# Side-chain replacements in a minibinder against a DUF4935 domain-containing protein

The starting design was a helical minibinder of 84 residues, placed against a DUF4935 domain-containing protein from an Anaerolineae bacterium. All structures and outcomes here were computed, and none was tested experimentally.

Target sequence: MIKVFIDTSALFAAIYSSSGSARDLLRLRALGKVSLLISQLVVEETERNLRKKASDKLAAYQSLITSTAFTIVPDPSKEQVVAALAYTAFKDAPIIAAAIAAEADYVATYDRKDLLDKPEVARNSRLKIVTPDVVVAAVVAEDEDTEE

Starting binder sequence: GVEEAIEEIEELIEEGYSSIAALRLAMTYVEEKSPEEVVEFMRELFERDEEAFERFLERLREGERRGIDARYVAAKHLVEVLLP

Predicted starting complex, target first:
Amino acid sequence: MIKVFIDTSALFAAIYSSSGSARDLLRLRALGKVSLLISQLVVEETERNLRKKASDKLAAYQSLITSTAFTIVPDPSKEQVVAALAYTAFKDAPIIAAAIAAEADYVATYDRKDLLDKPEVARNSRLKIVTPDVVVAAVVAEDEDTEE
Amino acid sequence: GVEEAIEEIEELIEEGYSSIAALRLAMTYVEEKSPEEVVEFMRELFERDEEAFERFLERLREGERRGIDARYVAAKHLVEVLLP
């Protein structure tokens, strides 16, 4: 089963819209077609940002976390963060370290500048760093092959 | 600024969030700083705690020998000083 690590940007997209590829990932998880991984760091950071900047979305977020069968993965060690610093943008090292430690196949993100447009991050982490729509397409393609 | 960074990180710690979350927050405050700006930020932050600033400088030198980003050294030091 494809394992997808959800970063804060993709999680925000799923909170702010009931449609789109980030929500489609949640629907695929509900159908048992994908494994969605999220670290405690991402859960906490998203909650704190919503509490401070968009408190009216906090209840929807809490409901989404409760109802979506995310696999909550351990936060990375500080040593794992240091290792990721070698090839990530500074602020992304904890997120990438978490995804590696969780053994994800994909990172679903909307961060173009520091993740999507930086192939050295994907290459050095051995993660497939893509937008949610690319993940949805990969999961759908795998499902069609299996049903054959 | 310095005051906002201390207050926000302390608040996060008091709310019971993880040390990695505190580290990530501290990293955002130093992300755009040059090595010289990092030292000035930490000097201002610890202006009334000379011992903590001297420990930071020692850790900074050690990190340089190991090739560790000065901003990371500062963020980690700040979290460690603020943890209970």

Binder helix 1 offered glutamates to target R48 and K52, and the following loop met target E44. Helix 2 ran from target L41 to F90 and P94, while helix 5 reached target V81, V82, L85 and F90. Every replacement was made in the binder, and each variant was compared with the current lead.

## L12A and I20L

In helix 1, L12 lay against target R48; in helix 2, I20 touched target L41 and D75. Predicted affinity rose, and both replacements were kept. A12 only grazed R48, while L20 additionally reached target P76 and P94. Leucine may fit this patch better, although neither replacement was tried alone.

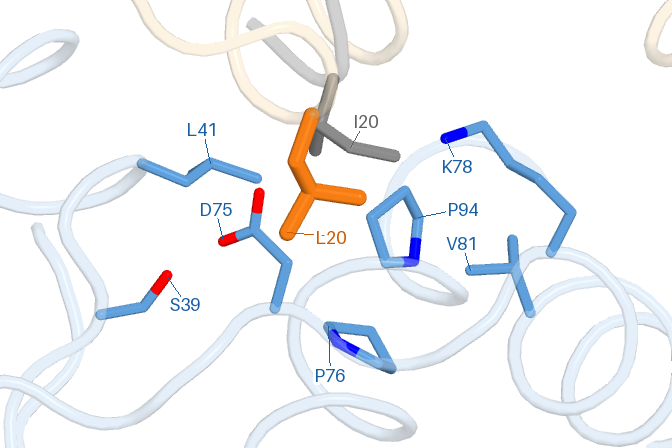
I20L near target L41, D75, P76 and P94, with the old side chain gray, the new one orange and the target blue. In every panel, a dashed line is a polar contact in that particular model; the discussion ignores those that don't recur across predictions.

## M27L

M27, in helix 2, rested on target F90 and P94. Predicted affinity fell sharply, and the variant was dropped. No reliable pose emerged, leaving no contacts to explain so large an effect from a conservative replacement.

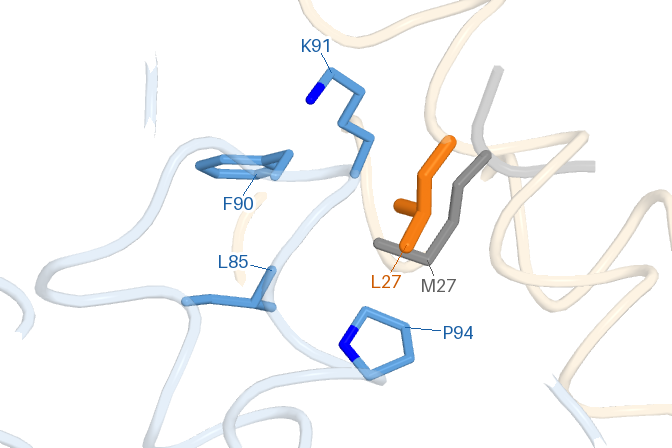
M27L beside target L85, F90, K91 and P94.

## S18D and I68V

Loop residue S18 hydrogen-bonded to target E44 through both backbone and side chain, and I68, in another loop, touched target V82. The pair brought a large predicted loss and was discarded. The complex could not be modelled with confidence. Aspartate might be repelled by target E44 and D75, but its effect was not isolated.

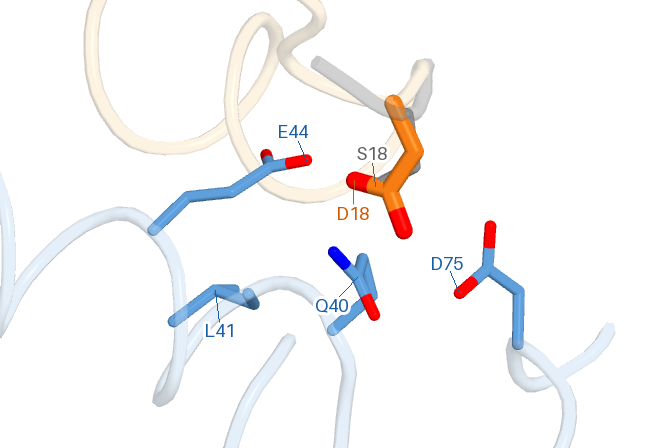
S18D near target E44 and D75.

## A21Y

A21, in helix 2, contacted target L41 and E44. Tyrosine was predicted to boost binding and joined the lead. Its ring kept those neighbours and extended to target E45 and R48. Covering more of the target helix probably outweighed the contacts lost elsewhere, including a salt bridge from binder R24 to target D92.

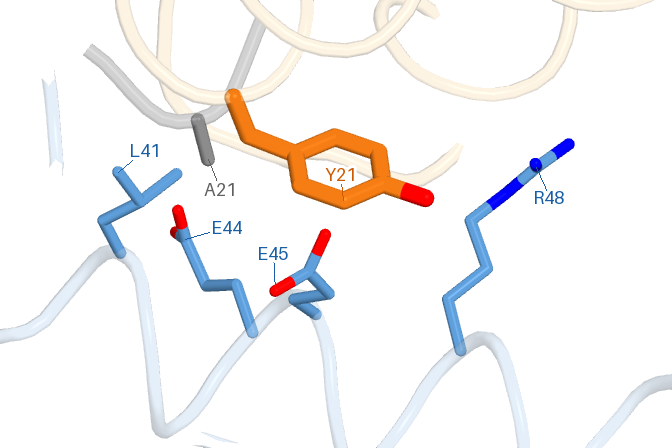
A21Y with target L41, E44, E45 and R48.

## A12W and L23W

A12 scarcely reached target R48, and L23, in helix 2, leaned on target K78. Together the tryptophans were expected to hurt badly, and neither was retained. The binder had no dependable placement. Either bulky ring might have crowded the interface or the binder's own helices.

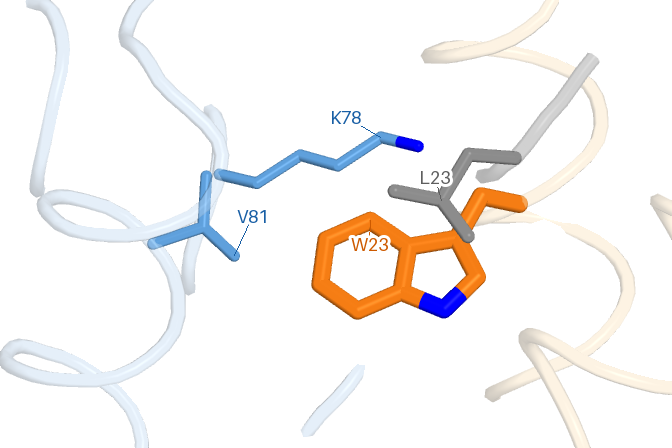
L23W near target K78 and V81.

## Y17W

Loop residue Y17 lay across target E44 and R48. Predicted affinity decreased, so tyrosine stayed. W17 kept both contacts and added target E47, but binder E11 lost its salt bridge to target K52. The larger ring may have displaced helix 1.

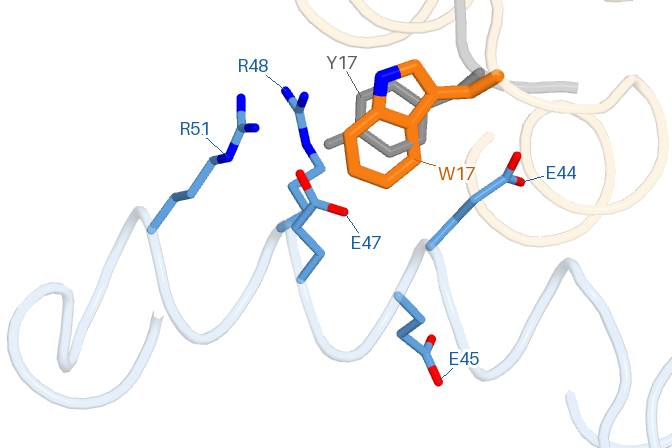
Y17W among target E44, E47, R48 and R51.

## S18N

This variant changed only S18, the hydrogen-bonding partner of target E44. The result was a predicted loss, and the lead stood. N18 made no lasting contact with the target. Because even a neutral amide lost these bonds, serine's short reach and hydroxyl geometry probably mattered.

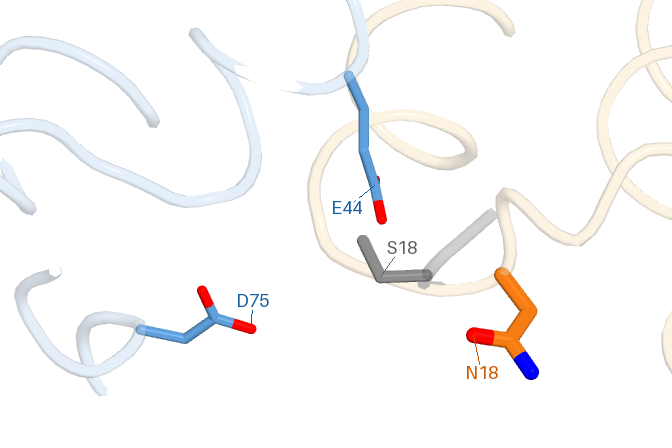
S18N beside target E44 and D75.

## L23R and I68V

L23 touched target K78, and I68 touched target V82. The combination was predicted to diminish binding and was set aside. V68 still met V82, whereas R23 had no stable partner on the target. Placing a positive charge near K78 was a plausible cause, though the replacements were not separated.

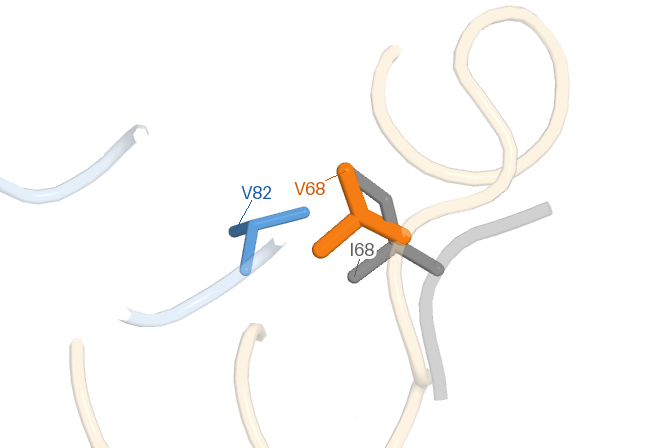
I68V next to target V82.

## Y21R

Y21 covered target L41, E44, E45 and R48. With arginine, predicted affinity decreased steeply, and tyrosine was retained. No credible pose was obtained. Despite the nearby glutamates, this site seemed to favor a ring over a flexible cation, which target R48 could also repel.

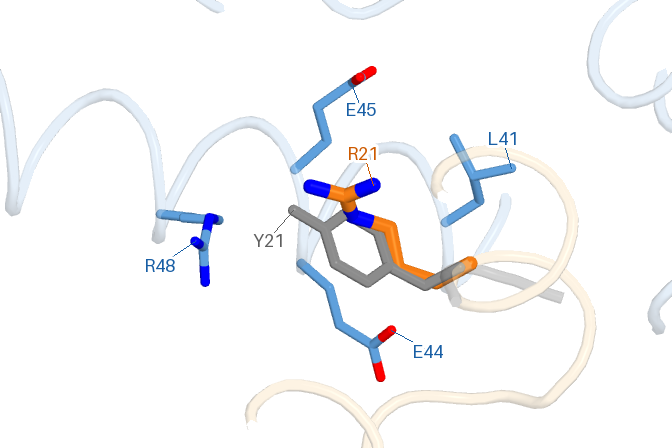
Y21R near target L41, E44, E45 and R48.

## S19P and M27L

S19, at the start of helix 2, only brushed target K78, while M27 sat on target F90 and P94. This pair gave a predicted gain and became the current lead. L27 preserved methionine's contacts, P19 made no persistent ones, and binder R24 regained its salt bridge to target D92.

Proline often suits a helix's first turn and may have steadied it. However, M27L alone had fared very poorly before A21Y was present, so the difference could reflect P19, Y21 or both.

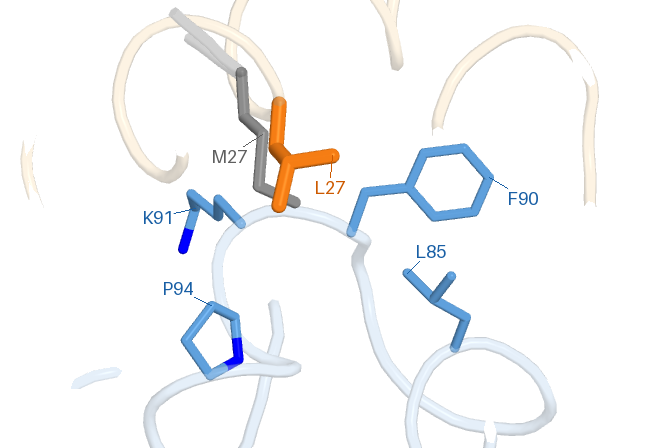
M27L with target L85, F90, K91 and P94.

## Y17E and L20I

Y17 lay on target E44 and R48 and now hydrogen-bonded to target E47; L20 touched target L41, D75 and P94. Predicted affinity fell heavily, and both replacements were rejected. The pose was too uncertain to read. Glutamate would remove the ring and put negative charge near E44 and E47, but isoleucine could also have contributed.

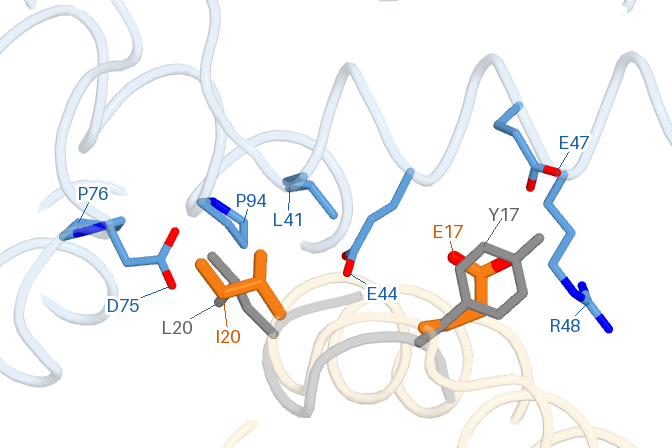
L20I and Y17E, overlaid on the earlier design's pose, near target L41, E44, E47, R48, D75 and P94.

## R66N

R66, in helix 4, sat close to the similarly charged target K78. Predicted affinity was essentially unchanged, and the replacement was not adopted. N66 removed the charge pairing but formed no steady contact, suggesting that any repulsion had cost little.

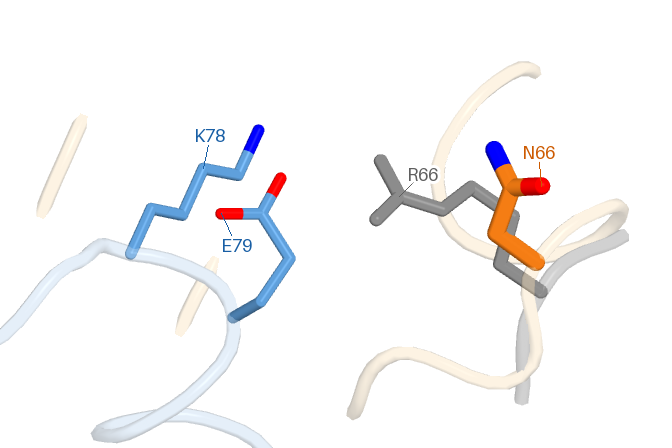
R66N near target K78 and E79.

## Y17F and D69N

Y17 contacted target E44 and R48 and hydrogen-bonded to target E47, while loop residue D69 touched target F90. A large predicted loss followed, leaving the lead in place. F17 and N69 kept their packing, but the bond to E47 disappeared and binder Y21 left target L41. The tyrosine hydroxyl may have helped align the binder, although D69N could not be excluded as the cause.

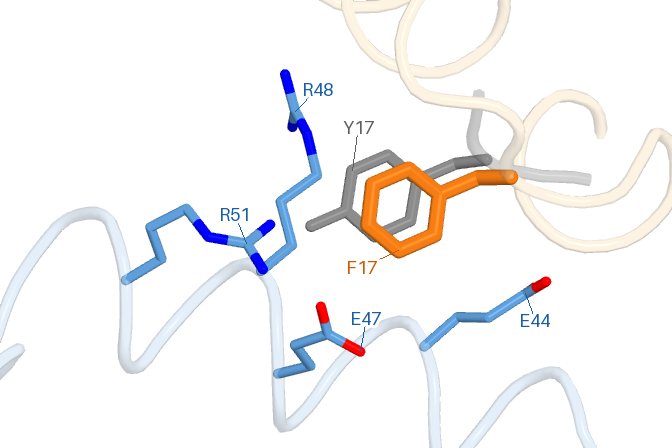
Y17F beside target E44, E47, R48 and R51.

## E31A

E31, in helix 2, touched target A89 and F90 and hydrogen-bonded to the F90 backbone. Predicted affinity increased greatly, and alanine was carried forward. A31 kept only the packing against F90, but binder V30 and Y72 now met that residue too, and L27 reached target L85. Removing a long, charged side chain probably let the nonpolar surfaces settle together, even as binder I68 and D69 lost their contacts.

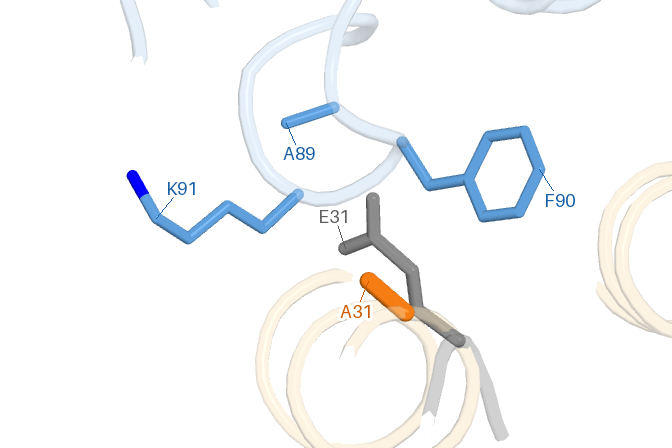
E31A next to target A89, F90 and K91.

## R24K

R24, in helix 2, packed against target L41 and E45, formed salt bridges with target E45 and D92, and hydrogen-bonded to the backbone of target K91, close to that lysine's charge. The replacement made little difference to predicted affinity, and arginine remained. K24 kept L41 and the E45 salt bridge and packed against K91, without the other bonds. A long cation reaching E45 appeared sufficient.

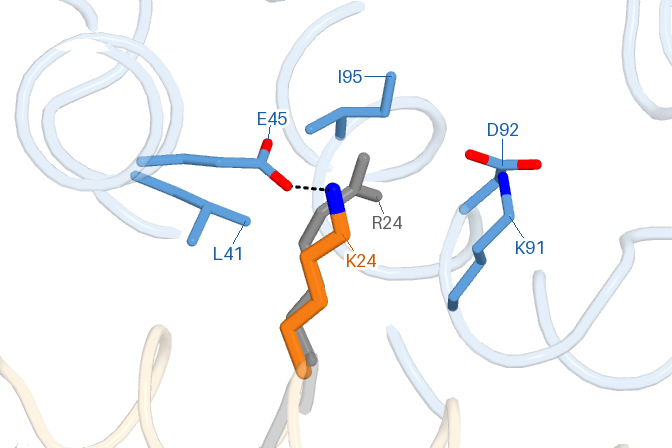
R24K among target L41, E45, K91 and D92.

## E15D

E15, in helix 1, formed salt bridges with target R48 and R51. Predicted affinity held about level, and the lead kept glutamate. The shorter D15 maintained neither bridge, so these probably exposed pairings seemed to contribute little.

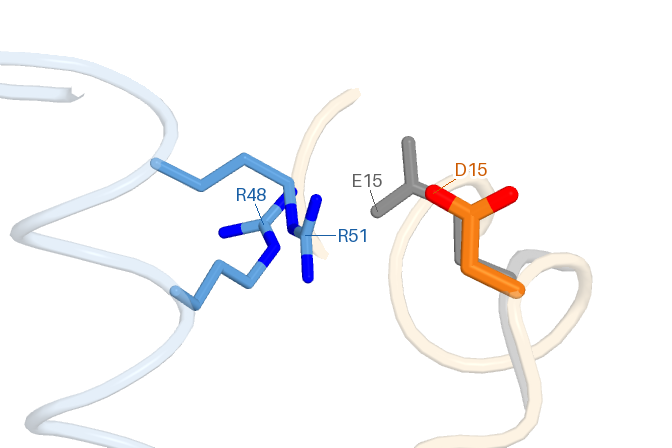
E15D near target R48 and R51.

## The final design

The best design was the E31A variant, which also carried L12A, S19P, I20L, A21Y and M27L. Its predicted affinity was far above that of the starting design, and its interface was modelled with confidence.

Final binder sequence: GVEEAIEEIEEAIEEGYSPLYALRLALTYVAEKSPEEVVEFMRELFERDEEAFERFLERLREGERRGIDARYVAAKHLVEVLLP

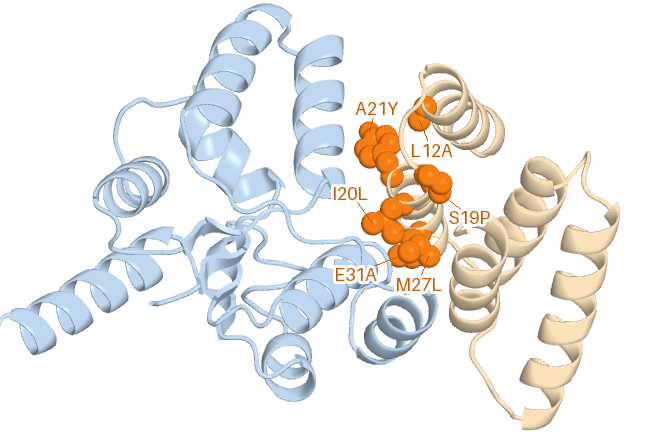
The final complex, with the target pale blue, the binder pale orange and the side chains that differ from the start as orange spheres.

## What the predictions favored

Along the target helix spanning L41 to R48, the predictions favored tyrosines at binder positions 17 and 21 and serine at 18, bonded to target E44. Leucine at 20 sat well between target L41 and P94, and either arginine or lysine at 24 served target E45. Binder E8, E11 and E15 complemented target R48, R51 and K52, although the salt bridges from position 15 appeared dispensable.

Around target L85 and F90, the preference was for nonpolar packing from binder L27, V30, Y72 and A75, with a small, uncharged side chain at 31. Leucine at 27 was favored only in designs that also had P19 and Y21. Binder V79 extended the modelled contact to target K78, V81 and V82.

The predictions argued against tryptophan at binder position 17, asparagine at 18, arginine at 21 and glutamate at 31. More tentatively, since these came from paired replacements, they discouraged acidic residues at 17 or 18, removal of the Y17 hydroxyl, tryptophan at 12, and tryptophan or arginine at 23.